Student: The target is a DUF1904 domain-containing protein: MPQIKIRGINENDICKISEKMINDLVEAVKCPRDYFEIECIKSVAIRDGKIADVYPFVEVAWFDRGQEVQDIVARIITDSIRNNLDVESMDLAFTVFEKEKYYENGEHF

The starting nanobody is: QVQLVETGGGLVQAGGSLRLSCAASGRTSRILAMAWFRQAPGTEREFVALIKYGGDTEYADSVKGRFVISRDNDKNMAYLQMNSLKSEDTAIYYCGADMTGGDDDLTPEKAYPYWGQGTQVTVSS

Backbone model:
Amino acid sequence: MPQIKIRGINENDICKISEKMINDLVEAVKCPRDYFEIECIKSVAIRDGKIADVYPFVEVAWFDRGQEVQDIVARIITDSIRNNLDVESMDLAFTVFEKEKYYENGEHF
Amino acid sequence: QVQLVETGGGLVQAGGSLRLSCAASGRTSRILAMAWFRQAPGTEREFVALIKYGGDTEYADSVKGRFVISRDNDKNMAYLQMNSLKSEDTAIYYCGADMTGGDDDLTPEKAYPYWGQGTQVTVSS
Repeated sequence: MPQIKIRGINENDICKISEKMINDLVEAVKCPRDYFEIECIKSVAIRDGKIADVYPFVEVAWFDRGQEVQDIVARIITDSIRNNLDVESMDLAFTVFEKEKYYENGEHF
Repeated sequence: QVQLVETGGGLVQAGGSLRLSCAASGRTSRILAMAWFRQAPGTEREFVALIKYGGDTEYADSVKGRFVISRDNDKNMAYLQMNSLKSEDTAIYYCGADMTGGDDDLTPEKAYPYWGQGTQVTVSS
């Protein structure tokens, strides 16, 4: 279950682009439409003892699909955000689940 | 949770055909691969065939050219068309489901967290 967690970008802006972004991801990954979950994370950055703006950051947590698919997913998400929203720069990182550490209703895969 | 129910097993003469069905229910939108395994008495479950959501398939060498796996994603069904059946195909056939969709090898039994109760296929000579 891919988890797409987005910091530093307004949730209303993500809503505007999310349908097309998911369509592109589904085509690239060959999965059902509701396989991806998107969350906008409300957070506060602290810099030099003061509250600061949160730098745009996306985490994709999933089971490994190889570097080729990973690069395609990263490009889709990055282009969807930067090309359609006024986001000058952003970072994106993947976190890979291990089956034995992923639990559904108390049992791991 | 996903529940899997196999149907279509039975008694058939060598050279004959059977079609097995696997119906998935529950959180089926998370199923990325479906597979058939089989188990004869006194043996481990062995891989027969798998099919991914996108349609990619893989077969055990012993069934290539005789068995065809397919799926209907809208109905959450997988099918195994078994042709040119042999007595060595006699087994309980189990349907398994994988939720991860990764590039991992999906031929081992341990790749599948969900299983049905199985359906008996008996091939008489």

Tutor: All structures and binding effects here are computed rather than measured, so they may be mistaken.

Student: Numbering sequentially along each chain, what does the binder mutation Asp103→Gly do in CDR3?

Tutor: Predicted binding is essentially unchanged. Aspartate only grazes target Asp64, while glycine forms a backbone-to-backbone hydrogen bond with it. Added flexibility may offset that bond. The starting design remains the running best.

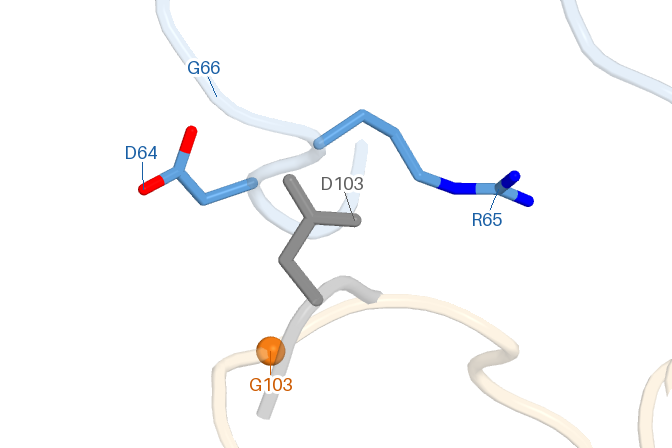
Asp103→Gly near target Asp64 and Arg65, with the old side chain gray, the new orange and target residues blue. Throughout, dashed lines are the polar contacts of just the one model drawn; the discussion ignores those that don't recur across predictions.

Student: And Met99→Leu, in the same loop?

Tutor: The calculation has no real preference, so methionine stays. Leucine keeps the backbone hydrogen bond to target Tyr35 but loses contact with target Phe109. Binder Tyr114 now meets that ring, perhaps compensating.

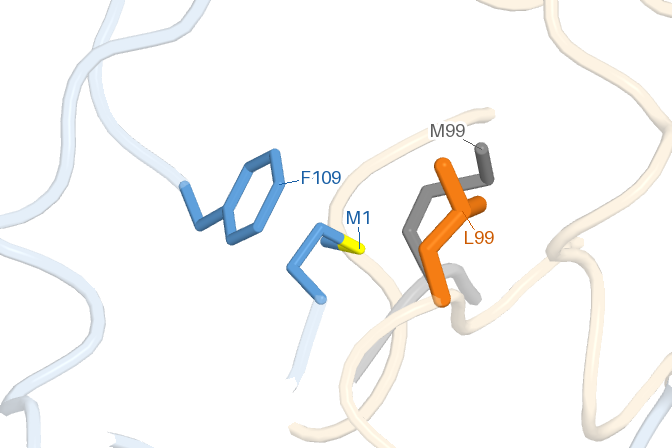
Met99→Leu beside target Met1 and Phe109.

Student: What about Arg30→Asp in CDR1 with Tyr53→Lys in CDR2?

Tutor: The pair is predicted to bind worse. Arg30 lies against target Met1 and forms a salt bridge with target Glu37, while Tyr53 rests on target Cys31 and Pro32. The variant cannot be placed reliably, and either mutation could be responsible.

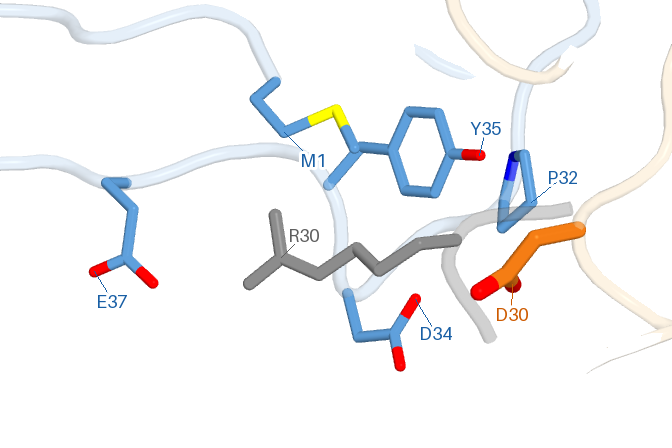
Arg30→Asp near target Met1, Asp34 and Glu37.

Student: How does Tyr53→Gln fare alone?

Tutor: Computed binding goes down, and glutamine's position is uncertain. Tyrosine's broad ring probably covers target Cys31 and Pro32 in a way a flexible polar chain cannot.

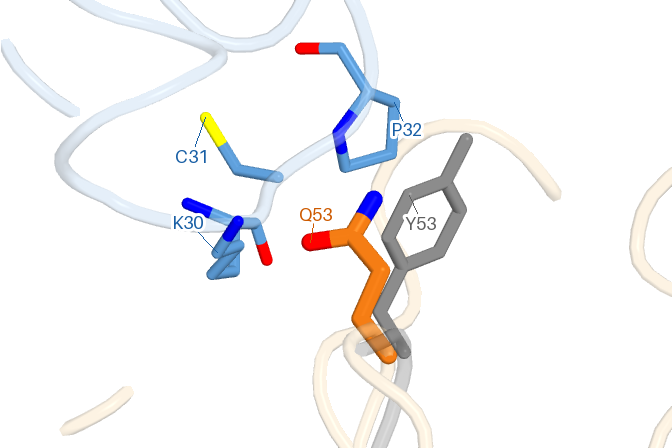
Tyr53→Gln overlaid on the earlier pose, by target Lys30, Cys31 and Pro32.

Student: What happens with Asp98→Asn and Tyr114→Phe in CDR3?

Tutor: They underperform in silico. Asp98 hardly reaches target Lys99, whereas Tyr114 hydrogen-bonds to target Glu104. Phenylalanine's missing hydroxyl is a plausible cause, but the mutations come together and their new contacts are unresolved.

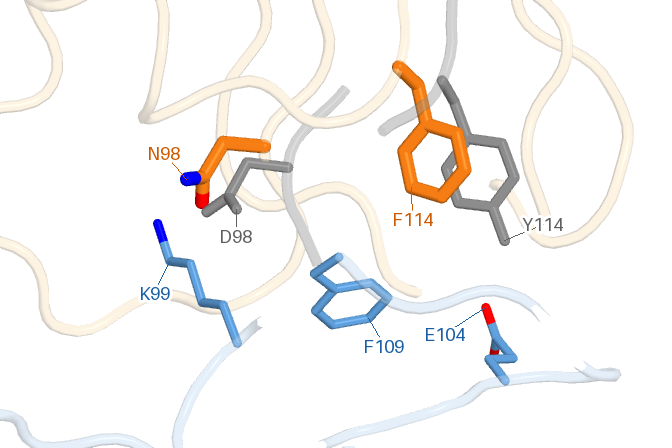
Asp98→Asn and Tyr114→Phe with target Lys99, Glu104 and Phe109.

Student: And Leu32→Arg in CDR1?

Tutor: Predicted binding is reduced. Leucine nestles against target Cys31, Pro32 and Tyr35. No dependable arrangement emerges for arginine, whose charge likely suits this largely nonpolar patch poorly.

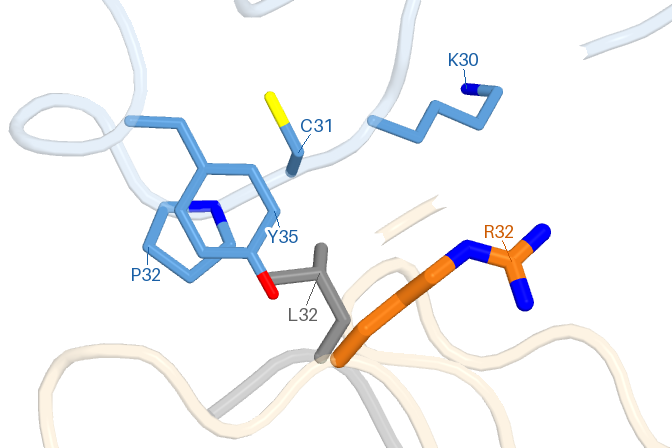
Leu32→Arg beside target Cys31, Pro32 and Tyr35.

Student: This round combines Tyr53→Leu with Pro113→Leu in CDR3. What follows?

Tutor: It is disfavored by the calculation. The binder gives up the tyrosine on target Cys31 and Pro32 and the proline on target Phe109. Where the leucines settle is unclear, but hydrophobicity alone seems insufficient at one or both sites.

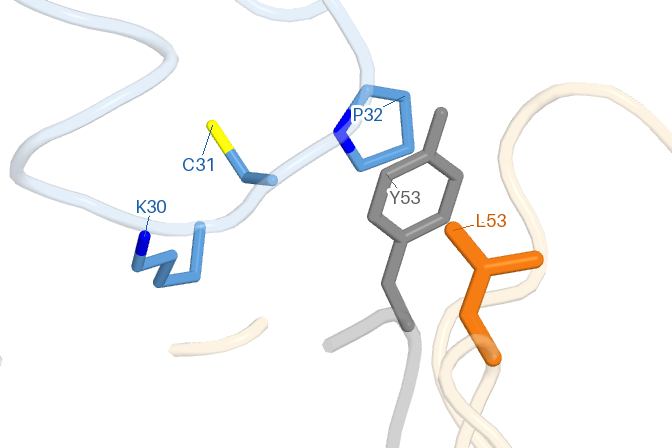
Tyr53→Leu with target Lys30, Cys31 and Pro32.

Student: What about Ser29→Trp in CDR1 with Pro113→Met?

Tutor: This design is predicted to bind better and becomes the running best. Serine's hydrogen bond to target Asp34 gives way to tryptophan lying against that residue, and methionine keeps the contact with target Phe109. Binder Leu32 loses touch with target Pro32. Larger side chains may bury more surface, though neither earns the credit alone.

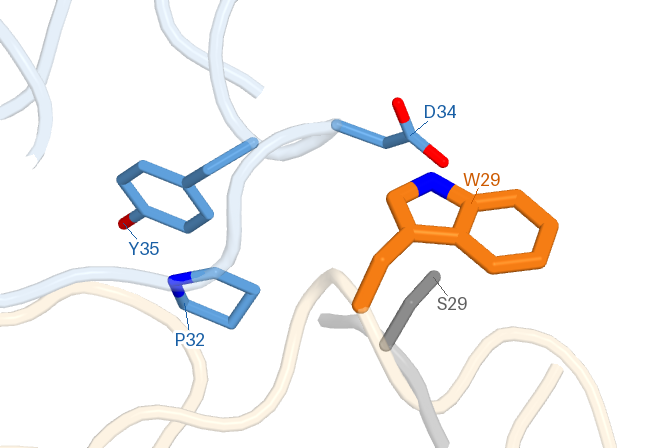
Ser29→Trp near target Pro32, Asp34 and Tyr35.

Student: From there, what do Thr100→Phe and Met113→Asp do in CDR3?

Tutor: Computed binding drops sharply. Thr100 makes backbone hydrogen bonds with target Tyr35 and Arg65 and fits against target Phe63, Lys99 and Phe109. The new geometry is uncertain, but phenylalanine may crowd that site, and aspartate may be a poor substitute for methionine beside target Phe109.

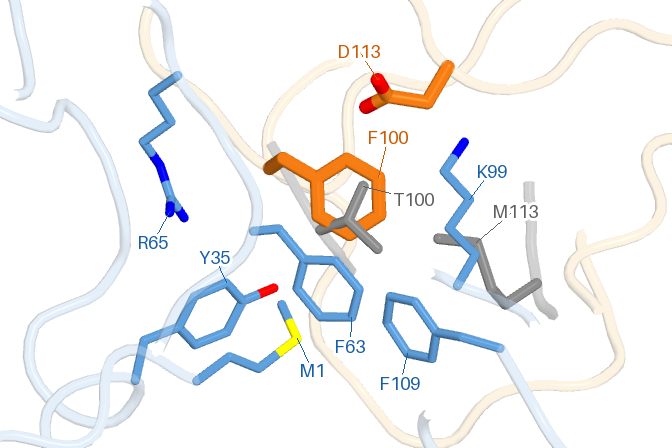
Thr100→Phe and Met113→Asp among target Tyr35, Phe63, Arg65 and Phe109.

Student: And Tyr53→Lys with Thr100→Leu?

Tutor: They are predicted to bind far worse. Tyr53, which now spans target Lys30, Cys31 and Pro32, disappears along with the closely surrounded threonine. The variant has no trustworthy placement, possibly because both anchors are disturbed.

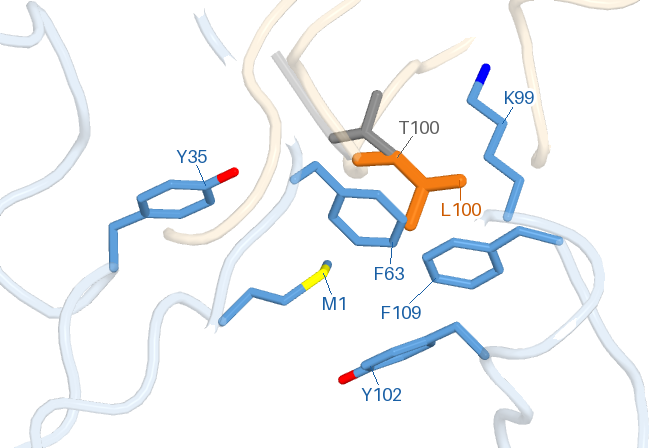
Thr100→Leu overlaid on the earlier pose, near target Tyr35, Phe63, Lys99 and Phe109.

Student: What does Gly102→Gln do in CDR3?

Tutor: Predicted binding is improved, so it joins the running best. Glycine merely brushes target Asp64 and Arg65, while glutamine reaches target Phe63 and Lys99, apparently filling unused space. Binder Met113 also gains contact with that lysine.

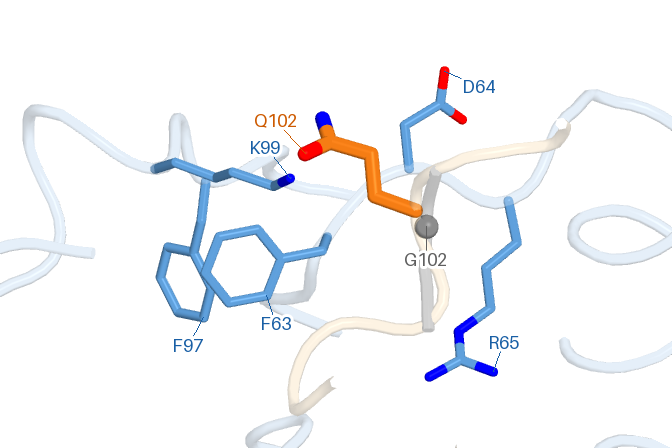
Gly102→Gln with target Phe63, Asp64, Arg65 and Lys99.

Student: How about Leu32→Trp with Gly54→Trp in CDR2?

Tutor: The calculation disfavors them. Leu32 sits against target Cys31 and Tyr35; Trp32 instead touches target Lys30 and Cys31, with a backbone hydrogen bond to Tyr35. Position 54 goes from skimming target Lys30 to pressing on it and target Val26. Meanwhile, binder Arg30 trades target Met1 and Glu37 for Asp34 and Tyr35, and binder Gln1 leaves target Asn105. The rearrangement may cost more than the added bulk provides.

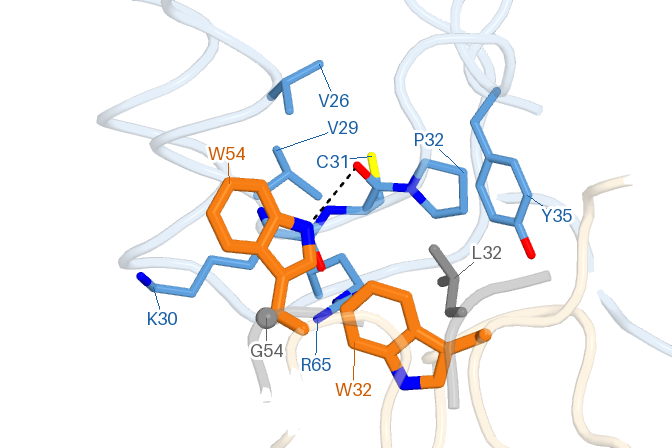
Leu32→Trp and Gly54→Trp near target Val26, Lys30, Cys31 and Tyr35.

Student: And Tyr53→Leu with Ala111→Thr in CDR3?

Tutor: Predicted binding is greatly reduced, and the new contacts cannot be assigned. Ala111 scarcely meets target Lys99, so losing the ring over target Lys30, Cys31 and Pro32 seems the likelier cause, although threonine could contribute.

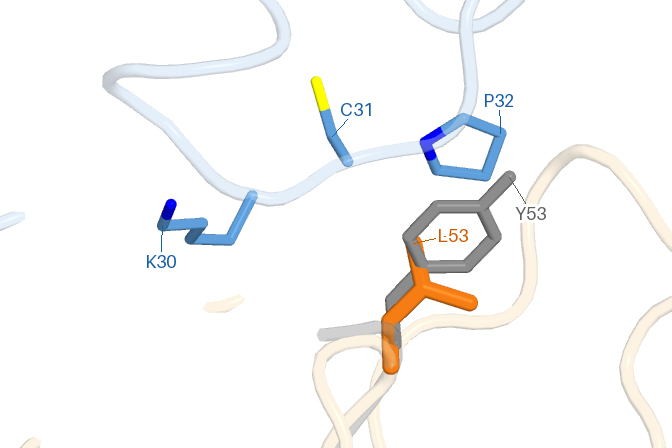
Tyr53→Leu beside target Lys30, Cys31 and Pro32.

Student: What comes of Met113→Lys?

Tutor: Computed binding holds about level, and methionine stays. Lysine loses contact with target Lys99 but still leans on target Phe109 and hydrogen-bonds to the backbone of target His108. Its long hydrocarbon stem probably stands in for methionine.

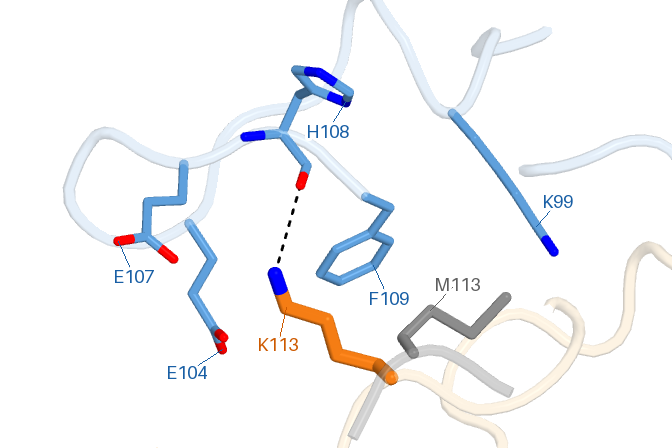
Met113→Lys with target Lys99, His108 and Phe109.

Student: What about Arg30→Glu together with Met99→Ala?

Tutor: Computed binding goes up, making this the running best. Glu30 keeps arginine's contact with target Met1 and adds a hydrogen bond to its backbone, but the salt bridge to target Glu37 becomes a like-charge encounter. Binder Arg27 switches its salt bridge from target Glu104 to Glu37, which may compensate.

Ala99 loses target Phe109 yet retains the backbone bond to target Tyr35. Binder Tyr114 settles against target Glu104, while binder Gln1 and Met113 lose target Asn105 and Lys99, respectively. This round cannot show which mutation helps.

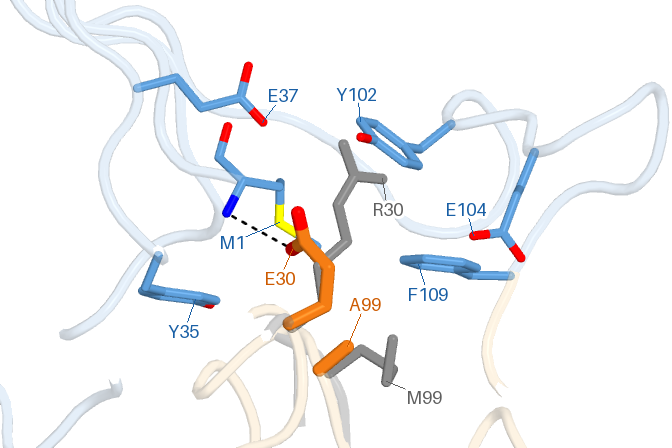
Arg30→Glu and Met99→Ala near target Met1, Tyr35, Glu37 and Phe109.

Student: And Asp103→Arg with Tyr114→Gln?

Tutor: They underperform badly in silico. In the running best, Asp103 forms a salt bridge with target Lys99, and Tyr114 hydrogen-bonds to target Glu104. Neither replacement holds a consistent contact, the binder shifts, and its Gln1, Arg27 and Glu30 lose interactions too. Repulsion between the new arginine and target Lys99 may contribute.

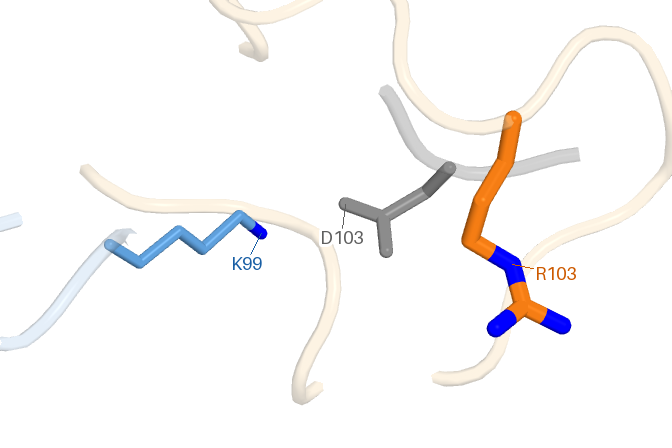
Asp103→Arg beside target Lys99.

Student: How do Tyr53→Arg and Tyr114→Ser fare?

Tutor: They are strongly disfavored by the calculation, with no clear binding arrangement. Arginine may not reproduce the ring's fit on target Lys30, Cys31 and Pro32, and serine is probably too short to reach target Glu104.

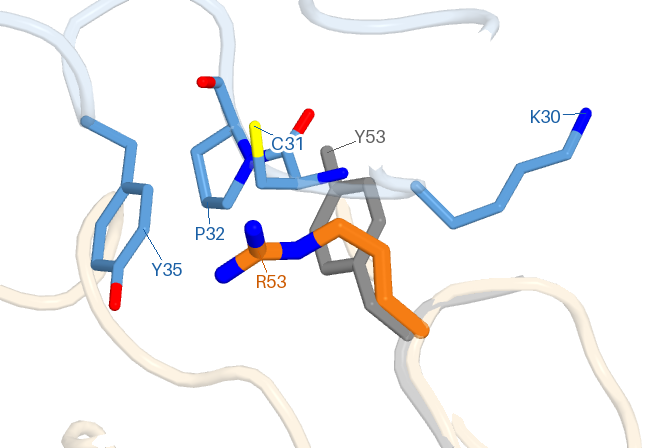
Tyr53→Arg overlaid on the earlier pose, by target Lys30, Cys31, Pro32 and Tyr35.

Student: Which design is best overall?

Tutor: The one carrying Ser29→Trp, Arg30→Glu, Met99→Ala, Gly102→Gln and Pro113→Met. It is predicted to bind far better than the start, with moderate confidence in its modelled interface.

Its sequence is: QVQLVETGGGLVQAGGSLRLSCAASGRTWEILAMAWFRQAPGTEREFVALIKYGGDTEYADSVKGRFVISRDNDKNMAYLQMNSLKSEDTAIYYCGADATGQDDDLTPEKAYMYWGQGTQVTVSS

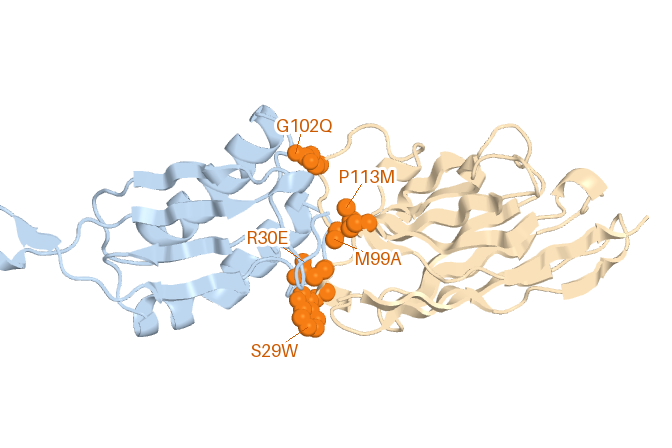
The final complex, with the target pale blue, the binder pale orange and side chains differing from the start as orange spheres.

Student: So what does this target want from a binder?

Tutor: The predictions favor an aromatic Tyr53 and a nonpolar Leu32 over the target's Lys30-to-Tyr35 loop, each supported by a single mutation. In CDR3, they favor Gln102 reaching target Phe63. They also point to compact Thr100 among target Tyr35, Phe63, Arg65 and Phe109, and to Tyr114 bonding with target Glu104, though those two are only replaced alongside other mutations.

Trp29 against target Asp34 and Glu30 against target Met1 belong to favored pairs, with binder Arg27 partnering target Glu37. Binder position 99 can be small while keeping its backbone bond, and position 113 accepts methionine or lysine against target Phe109.

The predictions argue against replacing either tyrosine or putting arginine at binder position 32. Less certainly, they discourage bulk at 100, paired tryptophans at 32 and 54, and a positive charge at 103 facing target Lys99.